The target is a BrnT family toxin from Sphingomonadaceae.

Target sequence: MEIEFDPAKDEINRGKRHVPLAFGVEVFSDAEMLIVPTIRIEDEEQRYKAIGLIDGRLWTVIYVMREYRYRFISVRKSNGTEQRLYSGIAR

Starting nanobody, numbered sequentially along the chain: QVQLAESGGGLVQPGGSLRLSCSASGGTLSIARMGWYRQAPGKQRELVASILSLYSGRTNYADSVKGRFTISRDNVEKRVYLEMNNLKPEDTAVYYCNALQNPTNYWGQGTQVTVSS

All structures and binding effects here are computed predictions, not measurements.

## Candidate 1

Q: The binder's Ser30, in CDR1, rests against target Tyr68 and makes a backbone hydrogen bond to Tyr70. Is predicted binding lost with S30G?

A: No, it improves, and this becomes the parent sequence. Gly30 gives up Tyr68 but keeps the hydrogen bond, which glycine's flexibility may accommodate more comfortably.

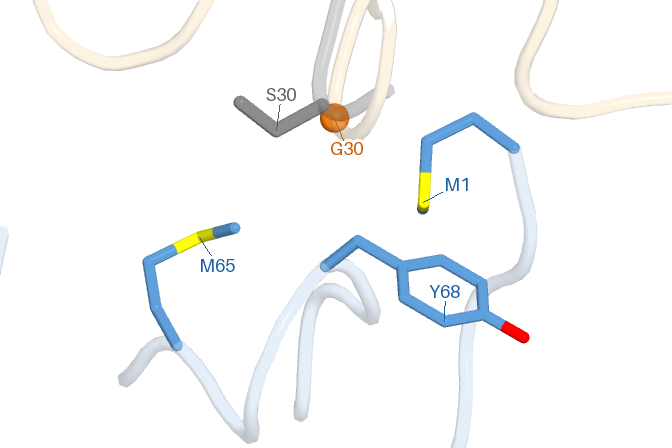
S30G near target Met1, Met65 and Tyr68, with the old side chain gray, the new orange and target residues blue. Dashes in these pictures mark polar contacts in a single prediction; the text counts only contacts that most of the models share.

## Candidate 2

Q: Arg33 in CDR1 hydrogen-bonds to the backbone of target Phe28 and Asp30. Where does R33K stand against the parent sequence in predicted binding?

A: Far behind. Lysine bonds only to Phe28, and the link from binder Gly30 to target Tyr70 also disappears. Charge alone seems insufficient: arginine's broad guanidinium group can bridge two carbonyls.

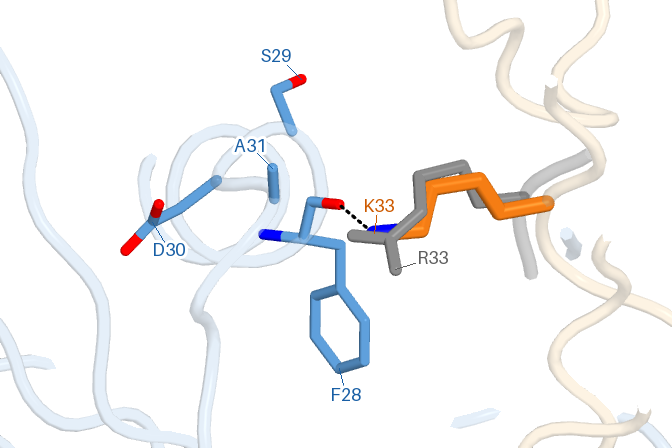
R33K beside target Phe28, Ser29, Asp30 and Ala31.

## Candidate 3

Q: Gly30 bonds through its backbone to target Tyr70, while Thr104 in CDR3 has no lasting contact. Could G30S with T104V boost predicted binding?

A: No, it likely reduces it. Ser30 regains target Tyr68, and Val104 stays unengaged. This fits the earlier preference for glycine, though valine may contribute.

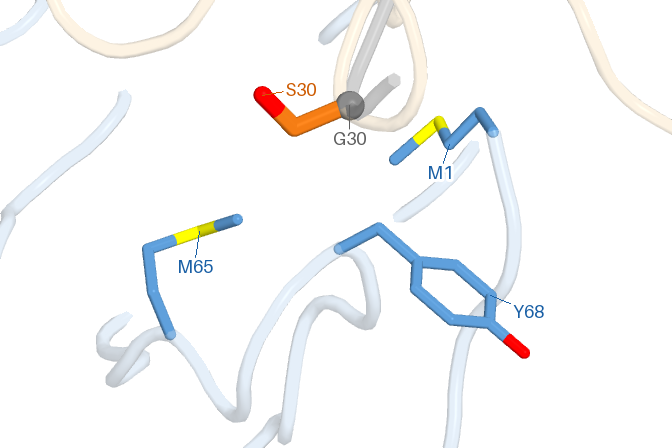
G30S near target Met1, Met65 and Tyr68.

## Candidate 4

Q: Leu52 in CDR2 lies against target Phe28, and Pro103 in CDR3 against target Tyr48. Could L52Q with P103Q weaken the modelled interaction?

A: Yes, greatly, leaving no reliable placement of the binder. Both substitutions put polar amides where nonpolar side chains met aromatic rings, so either could be responsible.

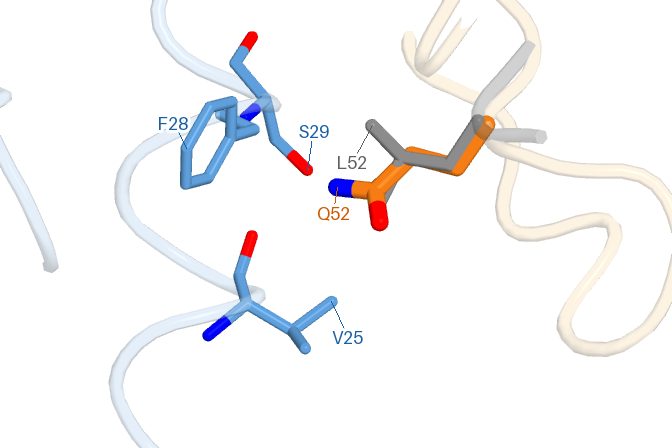
L52Q overlaid on the parent's pose, with target Val25, Phe28 and Ser29.

## Candidate 5

Q: Ser50 in CDR2 just grazes target Ser29. Is predicted binding lost with S50K?

A: Yes, it declines sharply, and the binding mode becomes uncertain. A long, charged side chain probably lacks room here.

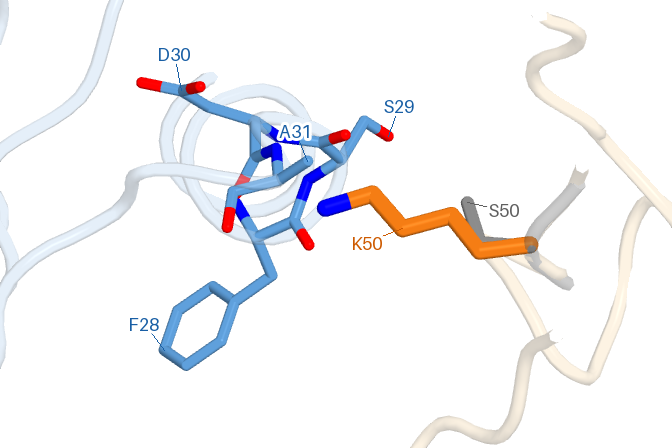
S50K overlaid on the parent's pose, with target Phe28, Ser29, Asp30 and Ala31.

## Candidate 6

Q: Leu52 contacts target Phe28, whereas its CDR2 neighbor Tyr55 has no consistent partner. Where does L52P with Y55R stand in predicted binding?

A: Far behind the parent sequence, with no dependable pose. Proline may remove nonpolar contact and distort the loop, but arginine's effect cannot be separated out.

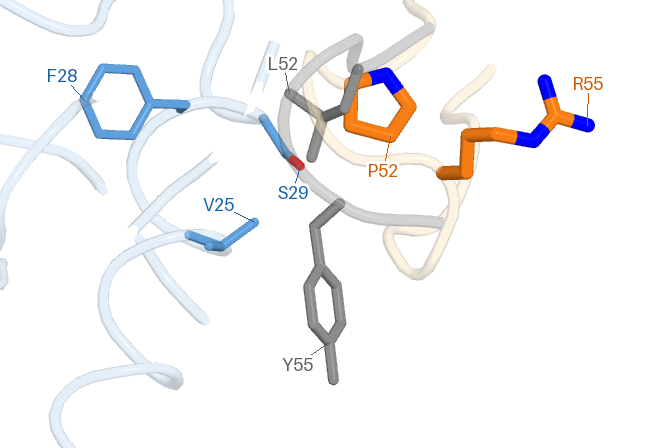
L52P and Y55R overlaid on the parent's pose, with target Val25, Phe28 and Ser29.

## Candidate 7

Q: Ser53 in CDR2 touches target Met1 and shares a backbone hydrogen bond with it. Leu100 in CDR3 sits against target Phe28 and Ile35. Could S53G with L100R boost predicted binding?

A: No, it likely falls steeply, and no convincing complex emerges. Arginine brings charge to a hydrophobic patch, and glycine may also loosen CDR2.

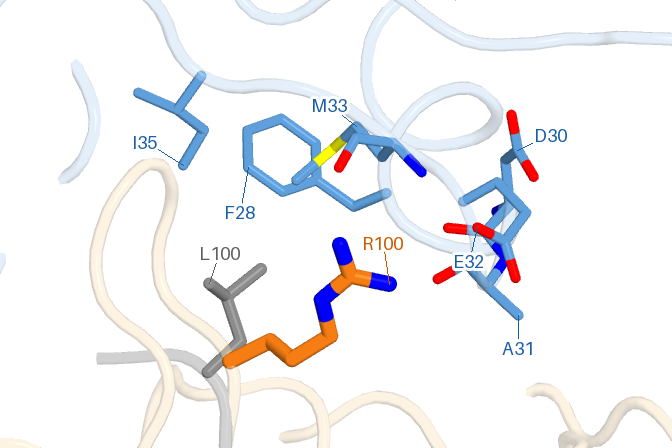
L100R overlaid on the parent's pose, with target residues including Phe28, Met33 and Ile35.

## Candidate 8

Q: Tyr55 has no stable contact. Asn102 in CDR3 nestles against target Tyr63, Met65 and Tyr70, hydrogen-bonding to both tyrosines. Could Y55G with N102H weaken the modelled interaction?

A: Unlikely; it should strengthen it, and both substitutions enter the parent sequence. His102 keeps those neighbors and the Tyr63 bond while adding target Tyr48, and Gly55 brushes target Val25. The Ser53 bond to target Met1 and the Pro103 contact with Tyr48 are among the losses. A ring that can hydrogen-bond plausibly suits these tyrosine-rich strands, though either substitution could supply the gain.

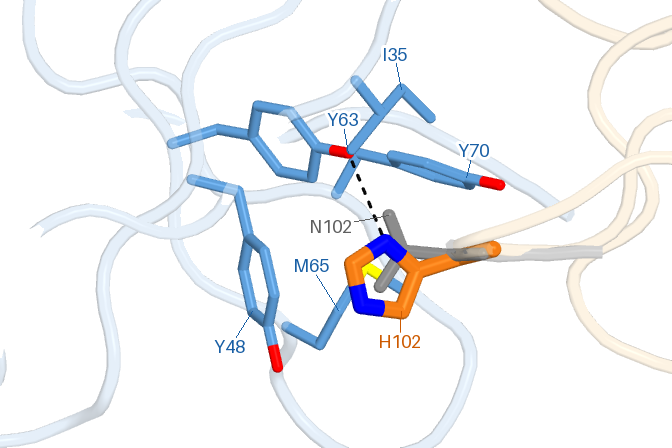
N102H among target Ile35, Tyr48, Tyr63, Met65 and Tyr70.

## Candidate 9

Q: Ser50 still only skims target Ser29. Is predicted binding lost with S50R?

A: Yes, it drops sharply. Arg50 contacts target Ser29 and Ala31 and bonds to the Ser29 backbone, but the binder's framework residue Asn60 loses its own bond there. As with lysine, crowding may be the cost.

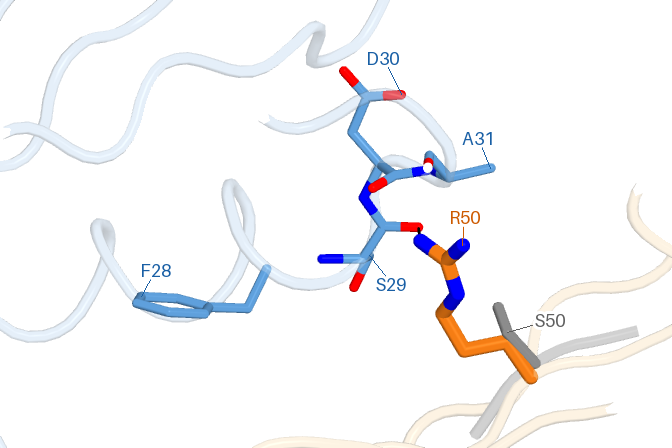
S50R beside target Phe28, Ser29, Asp30 and Ala31.

## Candidate 10

Q: Leu52 covers target Phe28 and Ser29. His102 lies among target Tyr48, Tyr63, Met65 and Tyr70, bonding to Tyr63. Where does L52N with H102Q stand in predicted binding?

A: Far behind the parent sequence, without a trustworthy pose. Losing leucine's nonpolar surface, histidine's ring or both could explain it.

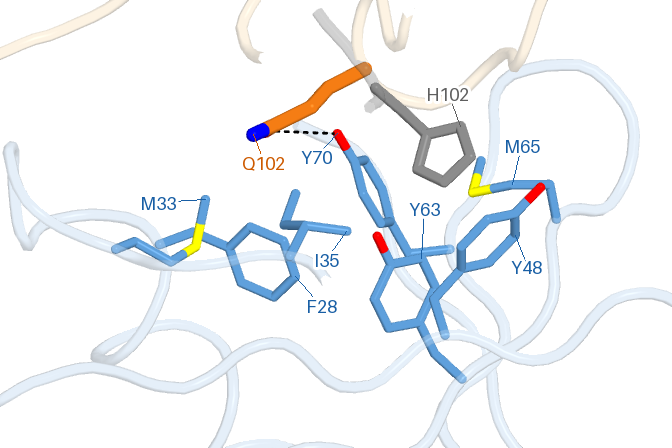
H102Q with target residues including Tyr48, Tyr63, Met65 and Tyr70.

## Candidate 11

Q: Ala32 in CDR1 tucks against target Phe28 and Tyr70, and His102 bonds to Tyr63 in the tyrosine cluster. Could A32G with H102L boost predicted binding?

A: No, it likely reduces it greatly, and the binder finds no settled position. Glycine removes a packing methyl group and leucine's side chain cannot hydrogen-bond; either may matter.

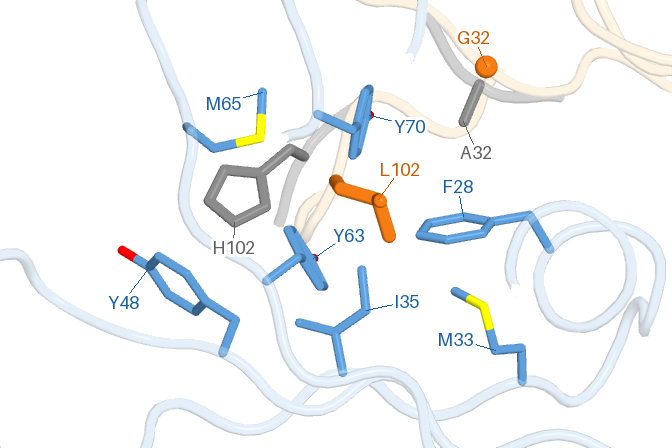
H102L and A32G overlaid on the parent's pose, with target residues including Phe28, Tyr63 and Tyr70.

## Candidate 12

Q: Ala32 meets the rings of target Phe28 and Tyr70. Could A32F weaken the modelled interaction?

A: Yes, severely, and the pose becomes unreliable. A space that fits a methyl group is probably too tight for a phenyl ring.

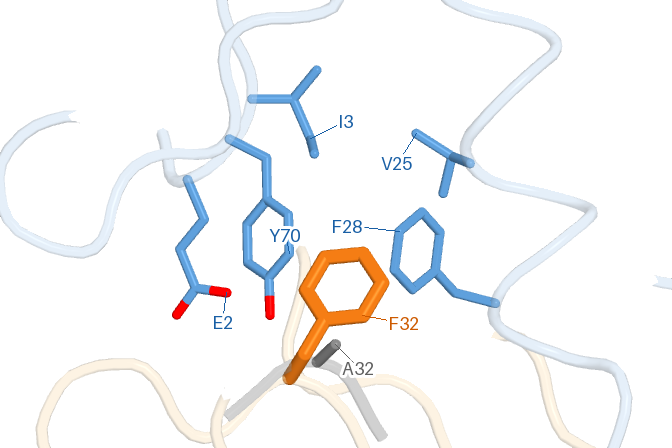
A32F with target Glu2, Ile3, Val25, Phe28 and Tyr70.

## Candidate 13

Q: Ser53 now makes only glancing contact with target Met1. Is predicted binding lost with S53M?

A: No, it improves, and Met53 joins the parent sequence. It has no persistent target contact, so the benefit looks indirect. Binder Leu52 gains target Glu26 and binder Arg58 gains a salt bridge to Asp55, while binder Leu54 and Leu100 lose target Phe28 and Met33, respectively. CDR2 may be settling differently.

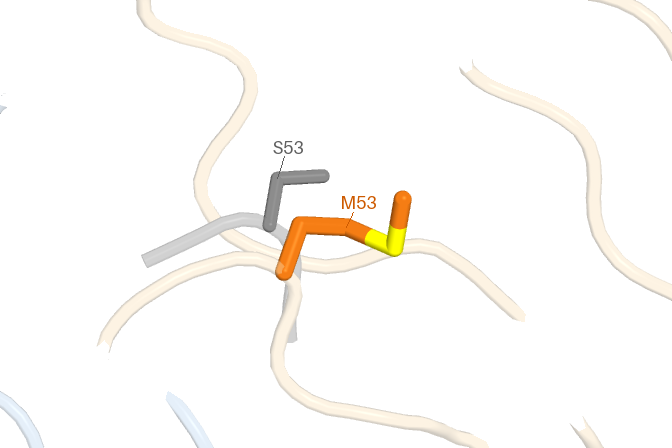
S53M, with no target residue close enough to draw.

## Candidate 14

Q: Ser50 grazes target Ser29. Arg58 in CDR2 leans on that serine and forms salt bridges with target Glu26 and Asp55. Where does S50T with R58F stand in predicted binding?

A: Far behind the parent sequence. Thr50 still grazes Ser29, while Phe58 only brushes Glu26 and Ser29. Binder Leu52 and Leu54 each lose a contact too. The missing salt bridges are a likely cause, though threonine is not tested alone.

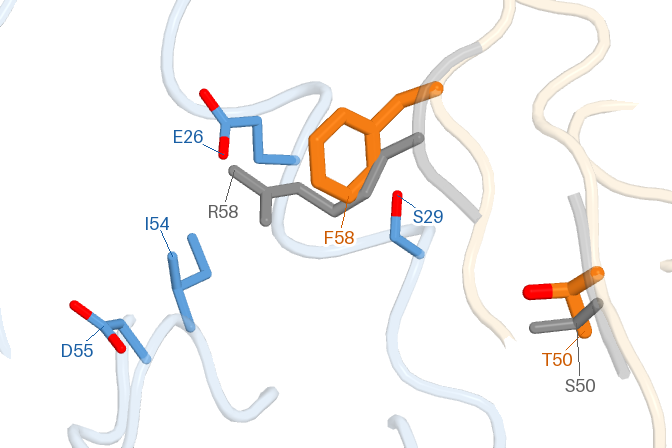
R58F and S50T with target Glu26, Ser29, Ile54 and Asp55.

## Candidate 15

Q: Leu52 now spans target Val25, Glu26, Phe28 and Ser29, a helical stretch. Could L52D boost predicted binding?

A: No, it likely lowers it drastically, leaving no credible pose. Aspartate puts negative charge against nonpolar side chains and near Glu26. This lone substitution supports the inference that losing leucine also hurt the earlier pairs.

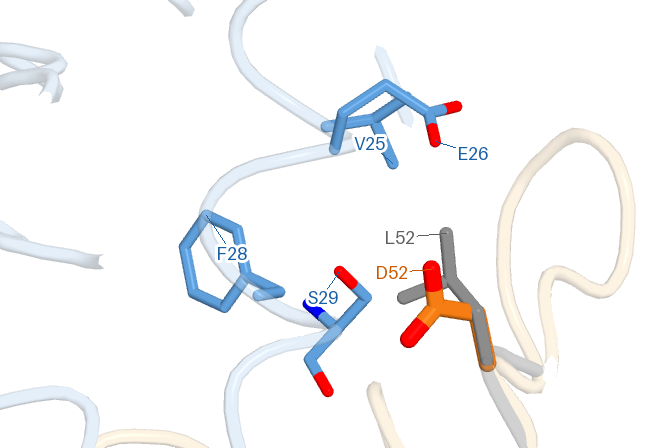
L52D overlaid on the parent's pose, with target Val25, Glu26, Phe28 and Ser29.

## Candidate 16

Q: Leu100 now only lightly touches target Phe28, Met33 and Ile35. Could L100Y weaken the modelled interaction?

A: Yes, greatly, and the binder's placement becomes uncertain. Light contact need not mean spare room: tyrosine may be too bulky or polar for this patch.

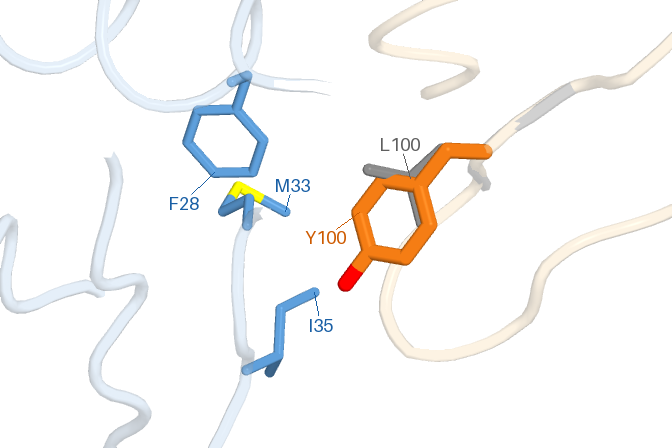
L100Y overlaid on the parent's pose, with target Phe28, Met33 and Ile35.

## Candidate 17

Q: Arg58 pairs with target Glu26 and Asp55, and Leu100 skims target Phe28, Met33 and Ile35. Is predicted binding lost with R58Y and L100R?

A: Yes, it declines steeply, with no well-defined complex. The pair removes a positive charge from an acidic site and adds one at a hydrophobic site, and either could be costly.

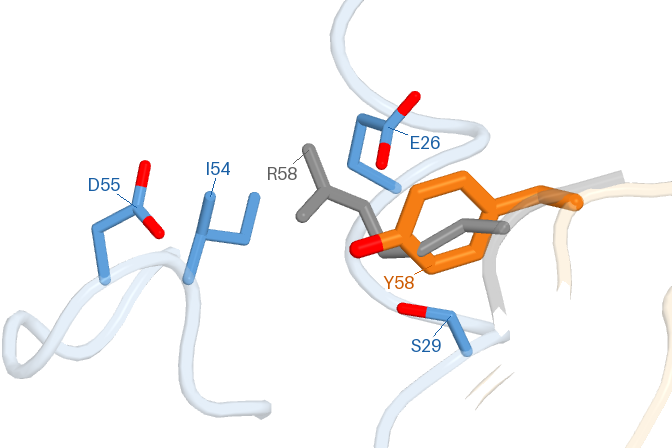
R58Y with target Glu26, Ser29, Ile54 and Asp55.

## The resulting design

Candidate 13 is the best overall, carrying S30G, S53M, Y55G and N102H. Its modelled interface is confident, and its predicted binding is far better than the start's.

Final sequence: QVQLAESGGGLVQPGGSLRLSCSASGGTLGIARMGWYRQAPGKQRELVASILMLGSGRTNYADSVKGRFTISRDNVEKRVYLEMNNLKPEDTAVYYCNALQHPTNYWGQGTQVTVSS

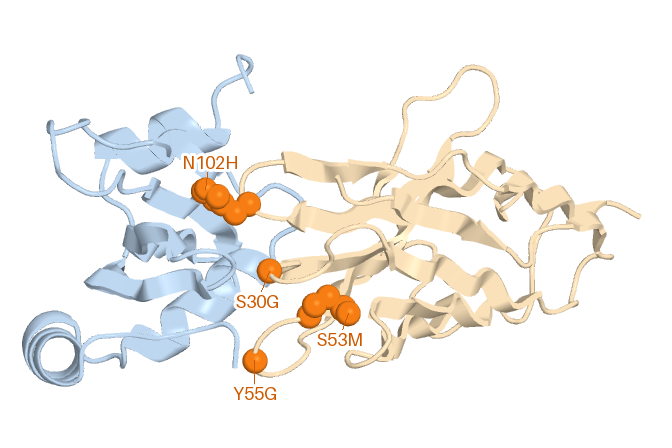
The final complex, with the target pale blue, the binder pale orange and side chains that differ from the start as orange spheres.

Around the target's Val25 to Ser29 helix, the predictions favor nonpolar packing from binder Leu52, with a small Ala32 against Phe28. They favor Arg33 for bonding to the backbone of target Phe28 and Asp30, and Arg58 for pairing with target Glu26 and Asp55. Binder Leu54 and Asn60 add packing and a hydrogen bond, though neither is varied.

At the target's Tyr48, Tyr63, Met65 and Tyr70 cluster, they favor a hydrogen-bonding ring, His102, whose gain is seen only together with Gly55. Binder Gly30 and Met53 appear to help through loop shape.

The predictions argue against long, charged side chains at binder position 50, bulk at 32, lysine at 33, polar replacements at 52 and tyrosine at 100. On evidence from paired substitutions only, they also disfavor arginine at 100 and aromatics at 58.